# Editing a minibinder against a Nocardia AbiEii/AbiGii family protein

The target is a nucleotidyl transferase of the AbiEii/AbiGii toxin family from Nocardia.

Target sequence: MNALNPSSFKASLRSRIQTRARQTRRPATALRREFFMQRFLARVFADPTSPWVVTGGGGLLVRLPGARSSQDLDLIRTDTDITGAIDELRSLSGARPDIDPFVFGIELAKQLTGAAAAGAELTVTIYLGATLIADFHTDLAVDKIIIGDIETLTPTPILDLDGFTALPPVRLIPIPSQVADKICAMTARYGDTRRPSSRWRDLADLCFIVDNFAFDAAETRTAVDIQRHRRTLELPTTLTSPGPEWAHAYPAMAKDTTLPTHLHNLDTALAFVGACLNPLLDGTRTHGRWNPQDHSWGPA

Starting binder sequence: MSEEKLELFELLFKYLATKFIKKVKENPEGKDEAFKKFFRKAKRYAKIILDKETIEKVKNRIKRLFKELLKKI

The two are predicted to dock like this:
């Protein structure tokens, strides 16, 4: 039997992605990108003792497959400096015929230095033979402080292909830390003109979190306090629209998610997450555990 | 060195110590492992937040904070 040549394999992959897109009613380009992100994670987490942590939208989407699309895969490595983290990632990449036929490469696009955060913006490249067939962006952080218990979860495969290893369990940033990051990112101001945040996707993610996951009040308050101190950020006691653009931009983005239609409305979404998060921000809830089924705080 | 960095580290240390105490209460036989994990995290986060000489200066504050947290349980 002949080995599959690159052109034949590419055509087969395209056809399988198009079939999956029809089955799931999702854009083929998004599914293809997520498939390659999953093959990258198979390398990063091939060793079950891997110290890496998946964060950001990609981490949330492991918990909630298909909730929305994500352009980036974000990683945390806290036990080394940025150079060591990049070197490790390169050593996990390359040709791994034991995993799948792809060759992954890591290109440094920008290294971030400074007191607030150390990290890098990377481009992950994917080759089949000598042909570049895909790339995606990965943000890497090395000085992240993680609050909560790291969760391990096996991603739901985009495609199930013969000759490819099963996806390994991956380590996910804890929900209290994700909530803190998203609250702070959506309320911060940016640039010399102190523009309102344009991170309306973070509000959608907070809706998904509040609707789907239990988490601890005290732990989340600690995560918020740490994150706001690191950003030198004053937080409101009530979540409100960060700026006038959100009235249009949030609904336009939310329609491409699996959120219920009423949560596409900005004021409704803010009230929805605010029932959970405003008591943490105003200090009236200091202990307890969020019950997403009841949409209420209960005993720890 | 700013006082806000010391406050941030003390907040973080209190969180880590509280979590360690909870783990020991839930599994007393695992206390040595839990302490090793707590100490490793506290040391790592101190390096992220504080410089080396500041760490030496605050050791006694950290010891007192830990003793006070143990009394509250």
């Amino acid at each position: 039997m002949n080995a599959l040549n690159p052109s034949s394999f590419k055509a087969s992959l395209r056809s399988r992605i198009q079939t999956r897109a029809r089955q799931t009613r999702r854009p083929a380009t998004a599914l293809r990108r997520e498939f390659f992100m999953q093959r990258f994670l198979a390398r990063v987490f091939a060793d079950p003792t891997s110290p890496w942590v998946v964060t950001g939208g990609g981490g949330l989407l492991v918990r909630l497959p298909g909730a929305r699309s994500s352009q980036d895969l974000d990683l945390i490595r806290t036990d080394t400096d940025i150079t060591g983290a990049i070197d490790e990632l390169r050593s996990l990449s390359g040709a791994r015929p034991d995993i799948d036929p792809f060759v992954f490469g890591i290109e440094l696009a920008k290294q971030l230095t400074g007191a607030a955060a150390a990290g890098a913006e990377l481009t992950v490249t994917i080759y089949l033979g000598a042909t570049l067939i895909a790339d995606f962006h990965t943000d890497l952080a090395v000085d992240k402080i993680i609050i909560g218990d790291i969760e391990t979860l096996t991603p739901t495969p985009i495609l199930d292909l013969d000759g490819f290893t099963a996806l390994p369990p991956v380590r996910l940033i804890p929900i209290p830390s994700q909530v803190a990051d998203k609250i702070c990112a959506m309320t911060a101001r940016y640039g010399d003109t102190r523009r309102p945040s344009s991170r309306w996707r973070d509000l959608a993610d907070l809706c998904f979190i509040v609707d789907n996951f239990a988490f601890d009040a005290a732990e989340t308050r600690t995560a918020v306090d740490i994150q706001r101190h690191r950003r030198t950020l004053e937080l409101p006691t009530t979540l409100t629209s960060p700026g006038p653009e959100w009235a249009h931009a949030y609904p336009a983005m939310a329609k491409d998610t699996t959120l219920p239609t009423h949560l596409h409305n900005l004021d409704t979404a803010l009230a929805f997450v605010g029932a959970c998060l405003n008591p943490l921000l105003d200090g009236t809830r200091t202990h307890g555990r969020w019950n997403p089924q009841d949409h209420s705080w209960g005993p720890a | 060195m700013s006082e806000e960095k010391l406050e941030l580290f003390e907040l973080l240390f209190k969180y880590l110590a509280t979590k360690f105490i909870k783990k020991v209460k839930e599994n007393p036989e695992g206390k040595d492992e839990a302490f090793k994990k707590f100490f490793r995290k506290a040391k790592r986060y101190a390096k992220i937040i504080l410089d080396k000489e500041t760490i030496e200066k605050v050791k006694n504050r950290i010891k007192r904070l830990f003793k006070e947290l143990l009394k509250k349980i």

Every structure and outcome below is a computed prediction, not a laboratory measurement.

## Step 1: L8V, K19H and R44E

These binder edits are predicted to reduce affinity, so the starting sequence remains the working design. On helix 1, V8 still touches target I226 but loses R230, while H19 replaces salt bridges to target D149 and E219 with a hydrogen bond to D149. On helix 2, R44 pairs with target D79, whereas E44 puts negative charge near both D79 and D143. Any of these changes could contribute.

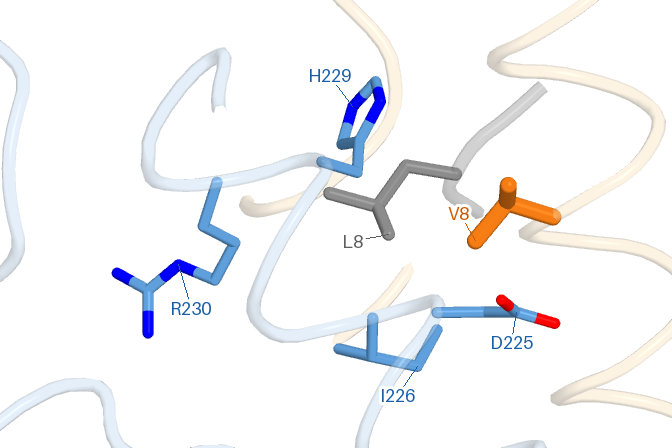
L8V near target D225, I226, H229 and R230, with the old side chain gray, the new one orange and target residues blue. Dashes in these pictures mark polar contacts in a single prediction; some don't hold up in repeat predictions, and the text doesn't count them.

## Step 2: E10D

E10D has essentially no predicted effect and is not kept. Neither acid makes steady contact with the target from this helix 1 position, which probably explains why the shorter one serves equally well.

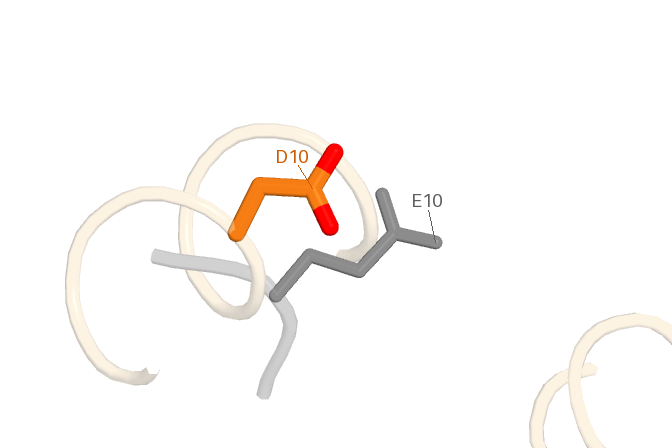
E10D, with no target residue close enough to be drawn.

## Step 3: K19N, Y45H and I49L

Modelled binding is worse than that of the working design, which stands. Neutral N19 gives up the salt bridges to target D149 and E219. On helix 2, H45 and L49 still rest against target I145, but the hydrogen bond from Y45 to the target's I146 backbone disappears. The lost polar contacts are plausible causes, though none is tested alone.

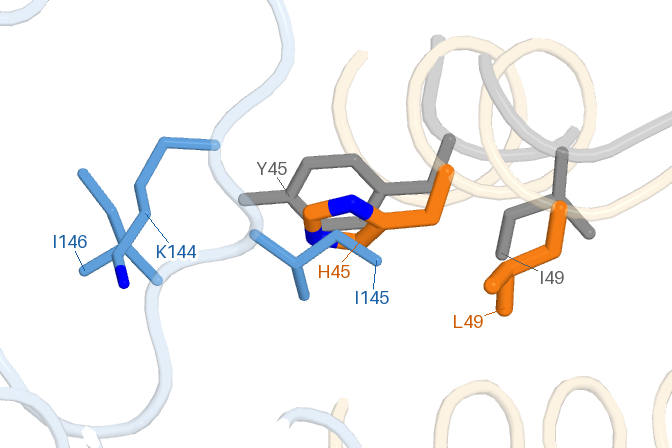
Y45H and I49L near target K144, I145 and I146.

## Step 4: Y15S, K19R and Y45W

This combination appears highly detrimental to predicted binding and is dropped. No reliable bound arrangement emerges, so we can reason only from the old contacts. Binder Y15 lies against target I147, E219 and T222 and hydrogen-bonds to E219 and the G148 backbone. Serine is probably too short to do this, but the other edits may share the blame.

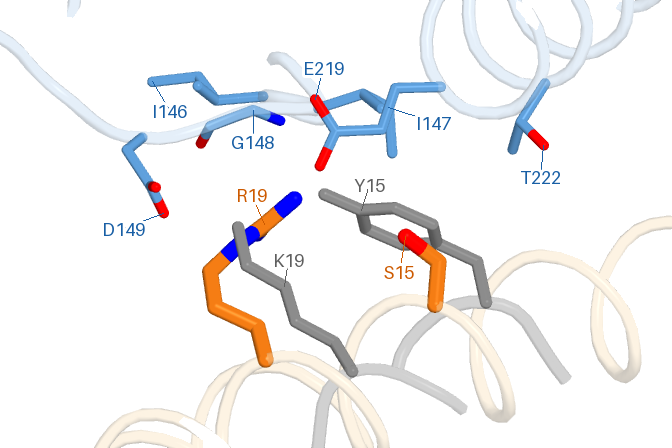
K19R and Y15S near target I146, I147, G148, D149, E219 and T222.

## Step 5: L11A, L12F and Y15M

Computed binding is greatly diminished, with no dependable placement of the binder, and the edits are discarded. In the working design, L11 covers target D225 and I226, and L12 sits against target I145 and I226. Alanine removes bulk, phenylalanine adds it, and methionine lacks the ring and hydroxyl of Y15. Together they may spoil the fit of helix 1.

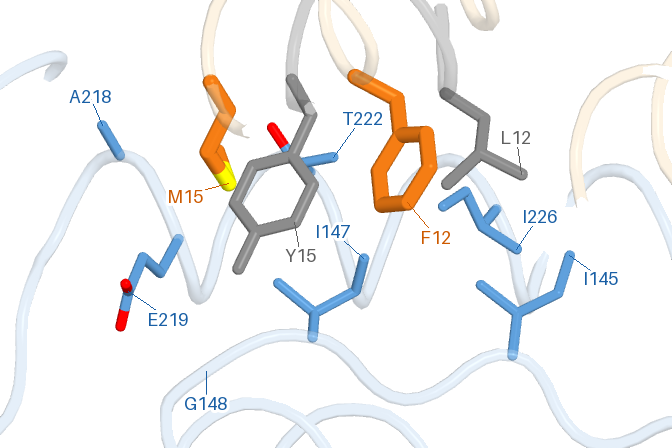
Y15M and L12F near target I145, I147, G148, A218, E219, T222 and I226.

## Step 6: K19R

K19R is predicted to be affinity-neutral, and lysine stays. Arginine forms the same salt bridges with target D149 and E219, suggesting that either long, positive side chain suits this acidic patch.

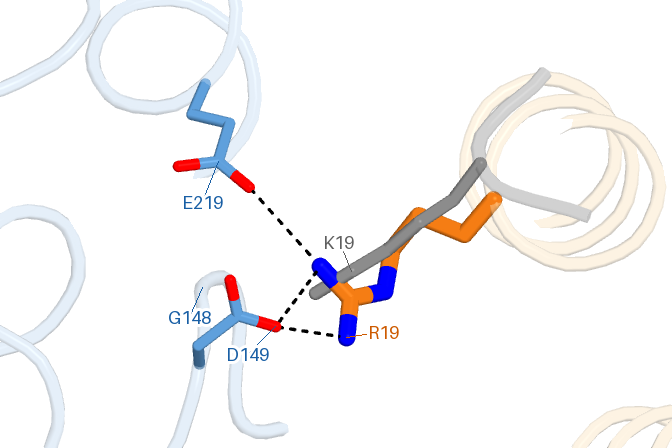
K19R near target G148, D149 and E219.

## Step 7: Y15F

The prediction for Y15F is unfavorable, and tyrosine stays. Phenylalanine keeps the ring and removes only the hydroxyl, yet the binder can no longer be placed with confidence. We can infer that the hydroxyl, which bonds to target E219 and the G148 backbone, helps anchor helix 1.

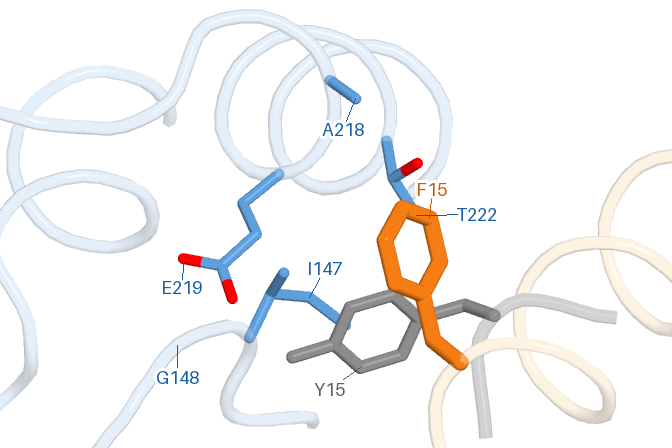
Y15F near target I147, G148, A218, E219 and T222.

## Step 8: L11R, L12I and L70R

Modelled binding is better than that of the working design, and all three edits are carried forward. Where L11 only packs, R11 makes a salt bridge with target D225 and a hydrogen bond to T222. I12 keeps target I226 but leaves I145, and position 70, on helix 3, has no steady target contact before or after.

Elsewhere, binder K5, L8 and I48 gain contact with target H229, D225 and R230, respectively, while Y15 loses its hydrogen bond to E219 and its contact with T222. Matching the charge of D225 is an attractive explanation, but the gain belongs to the group.

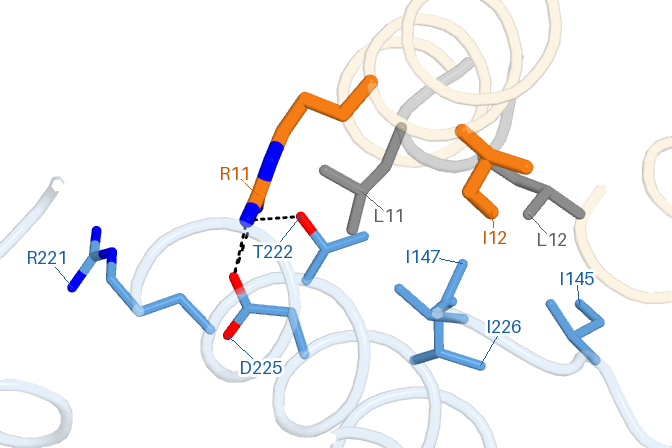
L11R and L12I near target I145, I147, R221, T222, D225 and I226.

## Step 9: K5A

K5A appears beneficial to predicted binding and joins the working design. Near the start of helix 1, lysine rests against target H229, whereas alanine only grazes it. Reduced contact does not itself explain the gain. Alanine may stabilize the helix or relieve crowding.

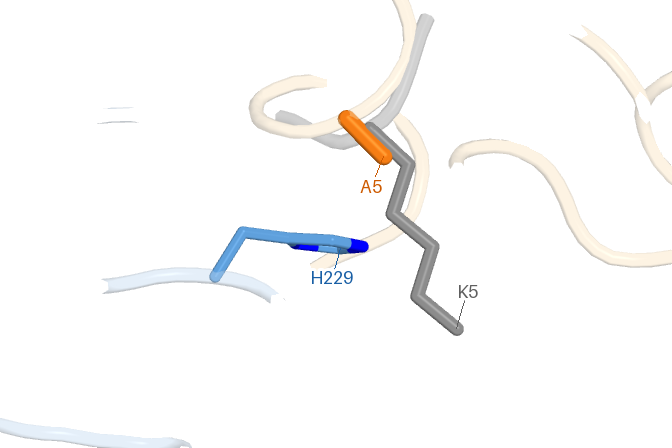
K5A near target H229.

## Step 10: T18R, A34T and I49L

Computed binding is roughly preserved, and the edits are not adopted. Binder positions 18 and 34 make no steady target contact in either form. I49 by now touches target I145 and H229, and its backbone hydrogen-bonds to H229. L49 retains only I145. Meanwhile, binder Y15 regains its bond to target E219, so losses and gains may offset each other.

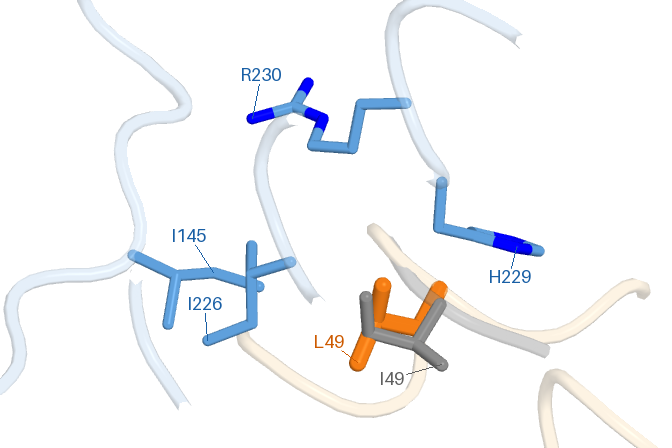
I49L near target I145, I226, H229 and R230.

## Step 11: Y45K

Y45K is predicted to enhance affinity and enters the working design. Lysine gives up the hydrogen bond to the target's I146 backbone but still lies against I145, presumably using its hydrocarbon stem.

The new contacts are elsewhere: binder K41 packs against target D79, R44 bonds to the target's T80 backbone, and Y15 bonds to target E219. A flexible, positive side chain may let helix 2 settle better beside the acidic loops. The I146 bond, also lost in step 3, looks dispensable.

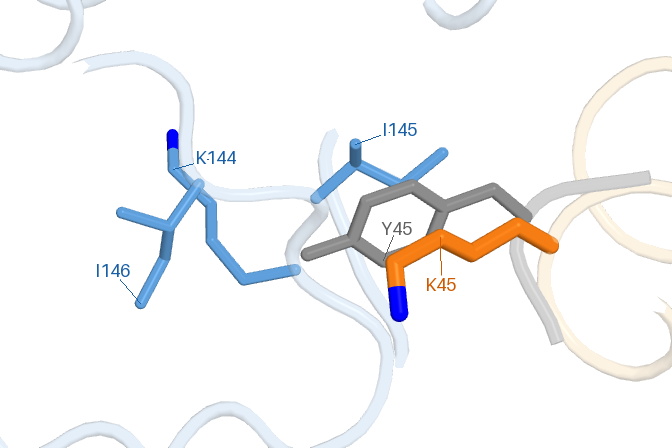
Y45K near target K144, I145 and I146.

## Step 12: R11E, K41G and K45F

The prediction for these edits is strongly unfavorable, and the working design stands. E11 still bonds to target T222 but confronts D225 with a like charge. G41 loses both packing and a salt bridge with target D79, and glycine may loosen helix 2. F45 still touches target I145, while binder R44 stops packing against target D79 and T80. Every edit removes a positive charge, a plausible shared cost on this acidic surface.

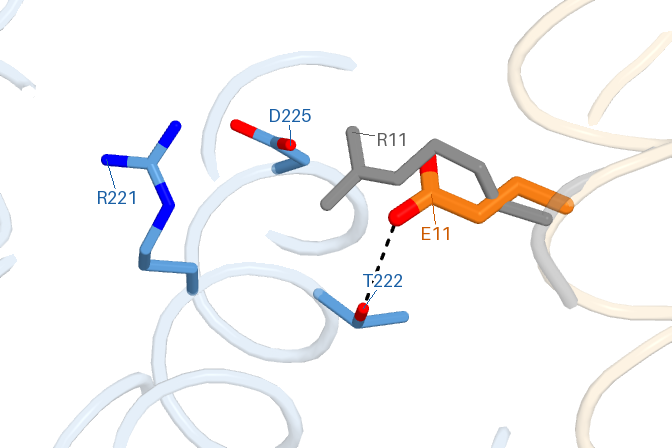
R11E near target R221, T222 and D225.

## Step 13: L8I

Modelled binding is far worse than that of the working design, so leucine stays. Isoleucine touches the same target residues, D225, I226 and H229, and binder E4 even gains a salt bridge with target R228. These contacts do not explain the loss. Branching next to the backbone may fit poorly here, which would also be consistent with the valine in step 1.

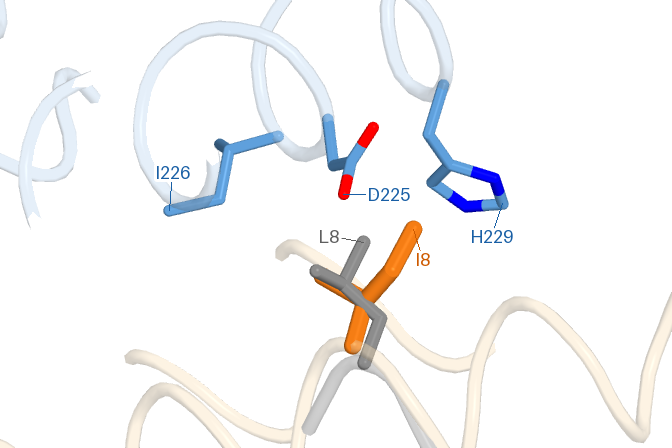
L8I near target D225, I226 and H229.

## Step 14: K19R, R40K and K45Y

This combination appears detrimental to predicted binding and is set aside. R19 keeps the salt bridge to target D149 but loses lysine's bond to the G148 backbone. On helix 2, K40 brushes target D79, where R40 has no steady contact.

Y45 restores the bond to the target's I146 backbone, and binder R44 gains a salt bridge with target D79, but the contacts gained in step 11 vanish. Since it reverses that step's edit, K45Y is the leading suspect.

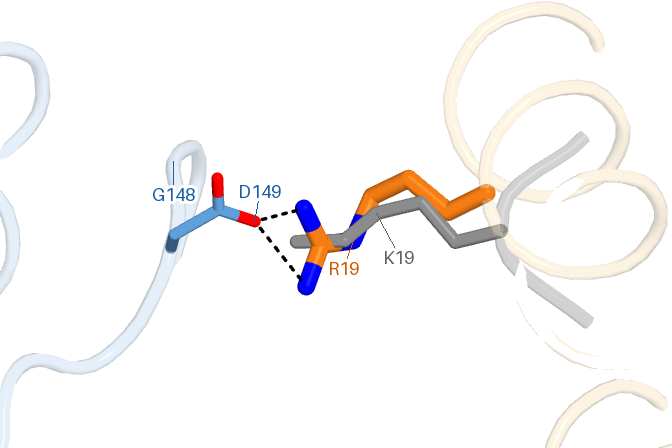
K19R near target G148 and D149.

## Step 15: R40K

Computed binding is preserved, and arginine stays. Neither side chain makes steady target contact, and the charge is unchanged. With K19R also neutral in an earlier background, this strengthens the case against K45Y in step 14.

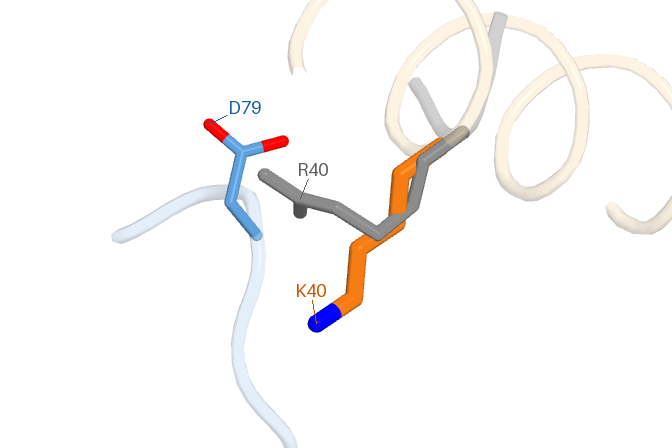
R40K near target D79.

## The final design

The best design is the working design from step 11, carrying K5A, L11R, L12I, Y45K and L70R. It is predicted to bind far better than the starting sequence, with a confidently modelled interface.

Final binder sequence: MSEEALELFERIFKYLATKFIKKVKENPEGKDEAFKKFFRKAKRKAKIILDKETIEKVKNRIKRLFKELRKKI

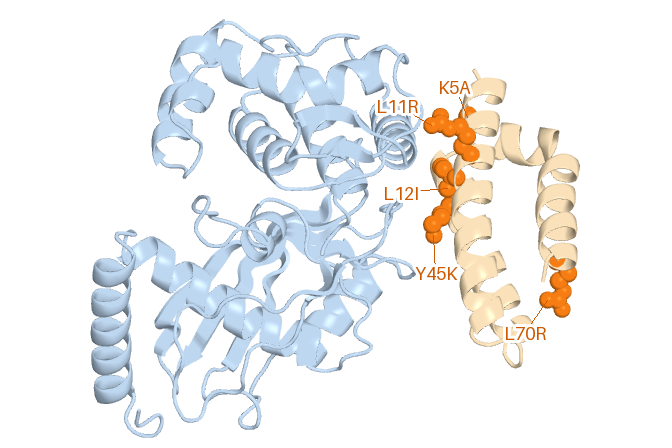
The final complex, with the target pale blue, the binder pale orange and the side chains that differ from the start as orange spheres.

## What this target wants from a binder

The predictions favor a hydrophobic center, with binder L8 and I12 against target I226, and I12, I48 and I49 against target I145. Shape matters at position 8, where leucine does far better than isoleucine. Position 15 calls for tyrosine, with its ring on target I147 and its hydroxyl near G148 and E219. Alanine is preferred to lysine at position 5.

Around this center, the predictions favor long, positive side chains: binder R11 at target D225, K19 at target D149, and K41 and R44 at the target's D79–T80 loop. Much of that evidence comes from combined edits. The preference for lysine over tyrosine at position 45, beside target I145, is tested alone.

The predictions argue against acids at binder positions 11 and 44, removing the positive charge at 19 or 41, losing the Y15 hydroxyl, and isoleucine or perhaps valine at 8. Conservative swaps at positions 10 and 40, which lack steady target contact, are expected to change little.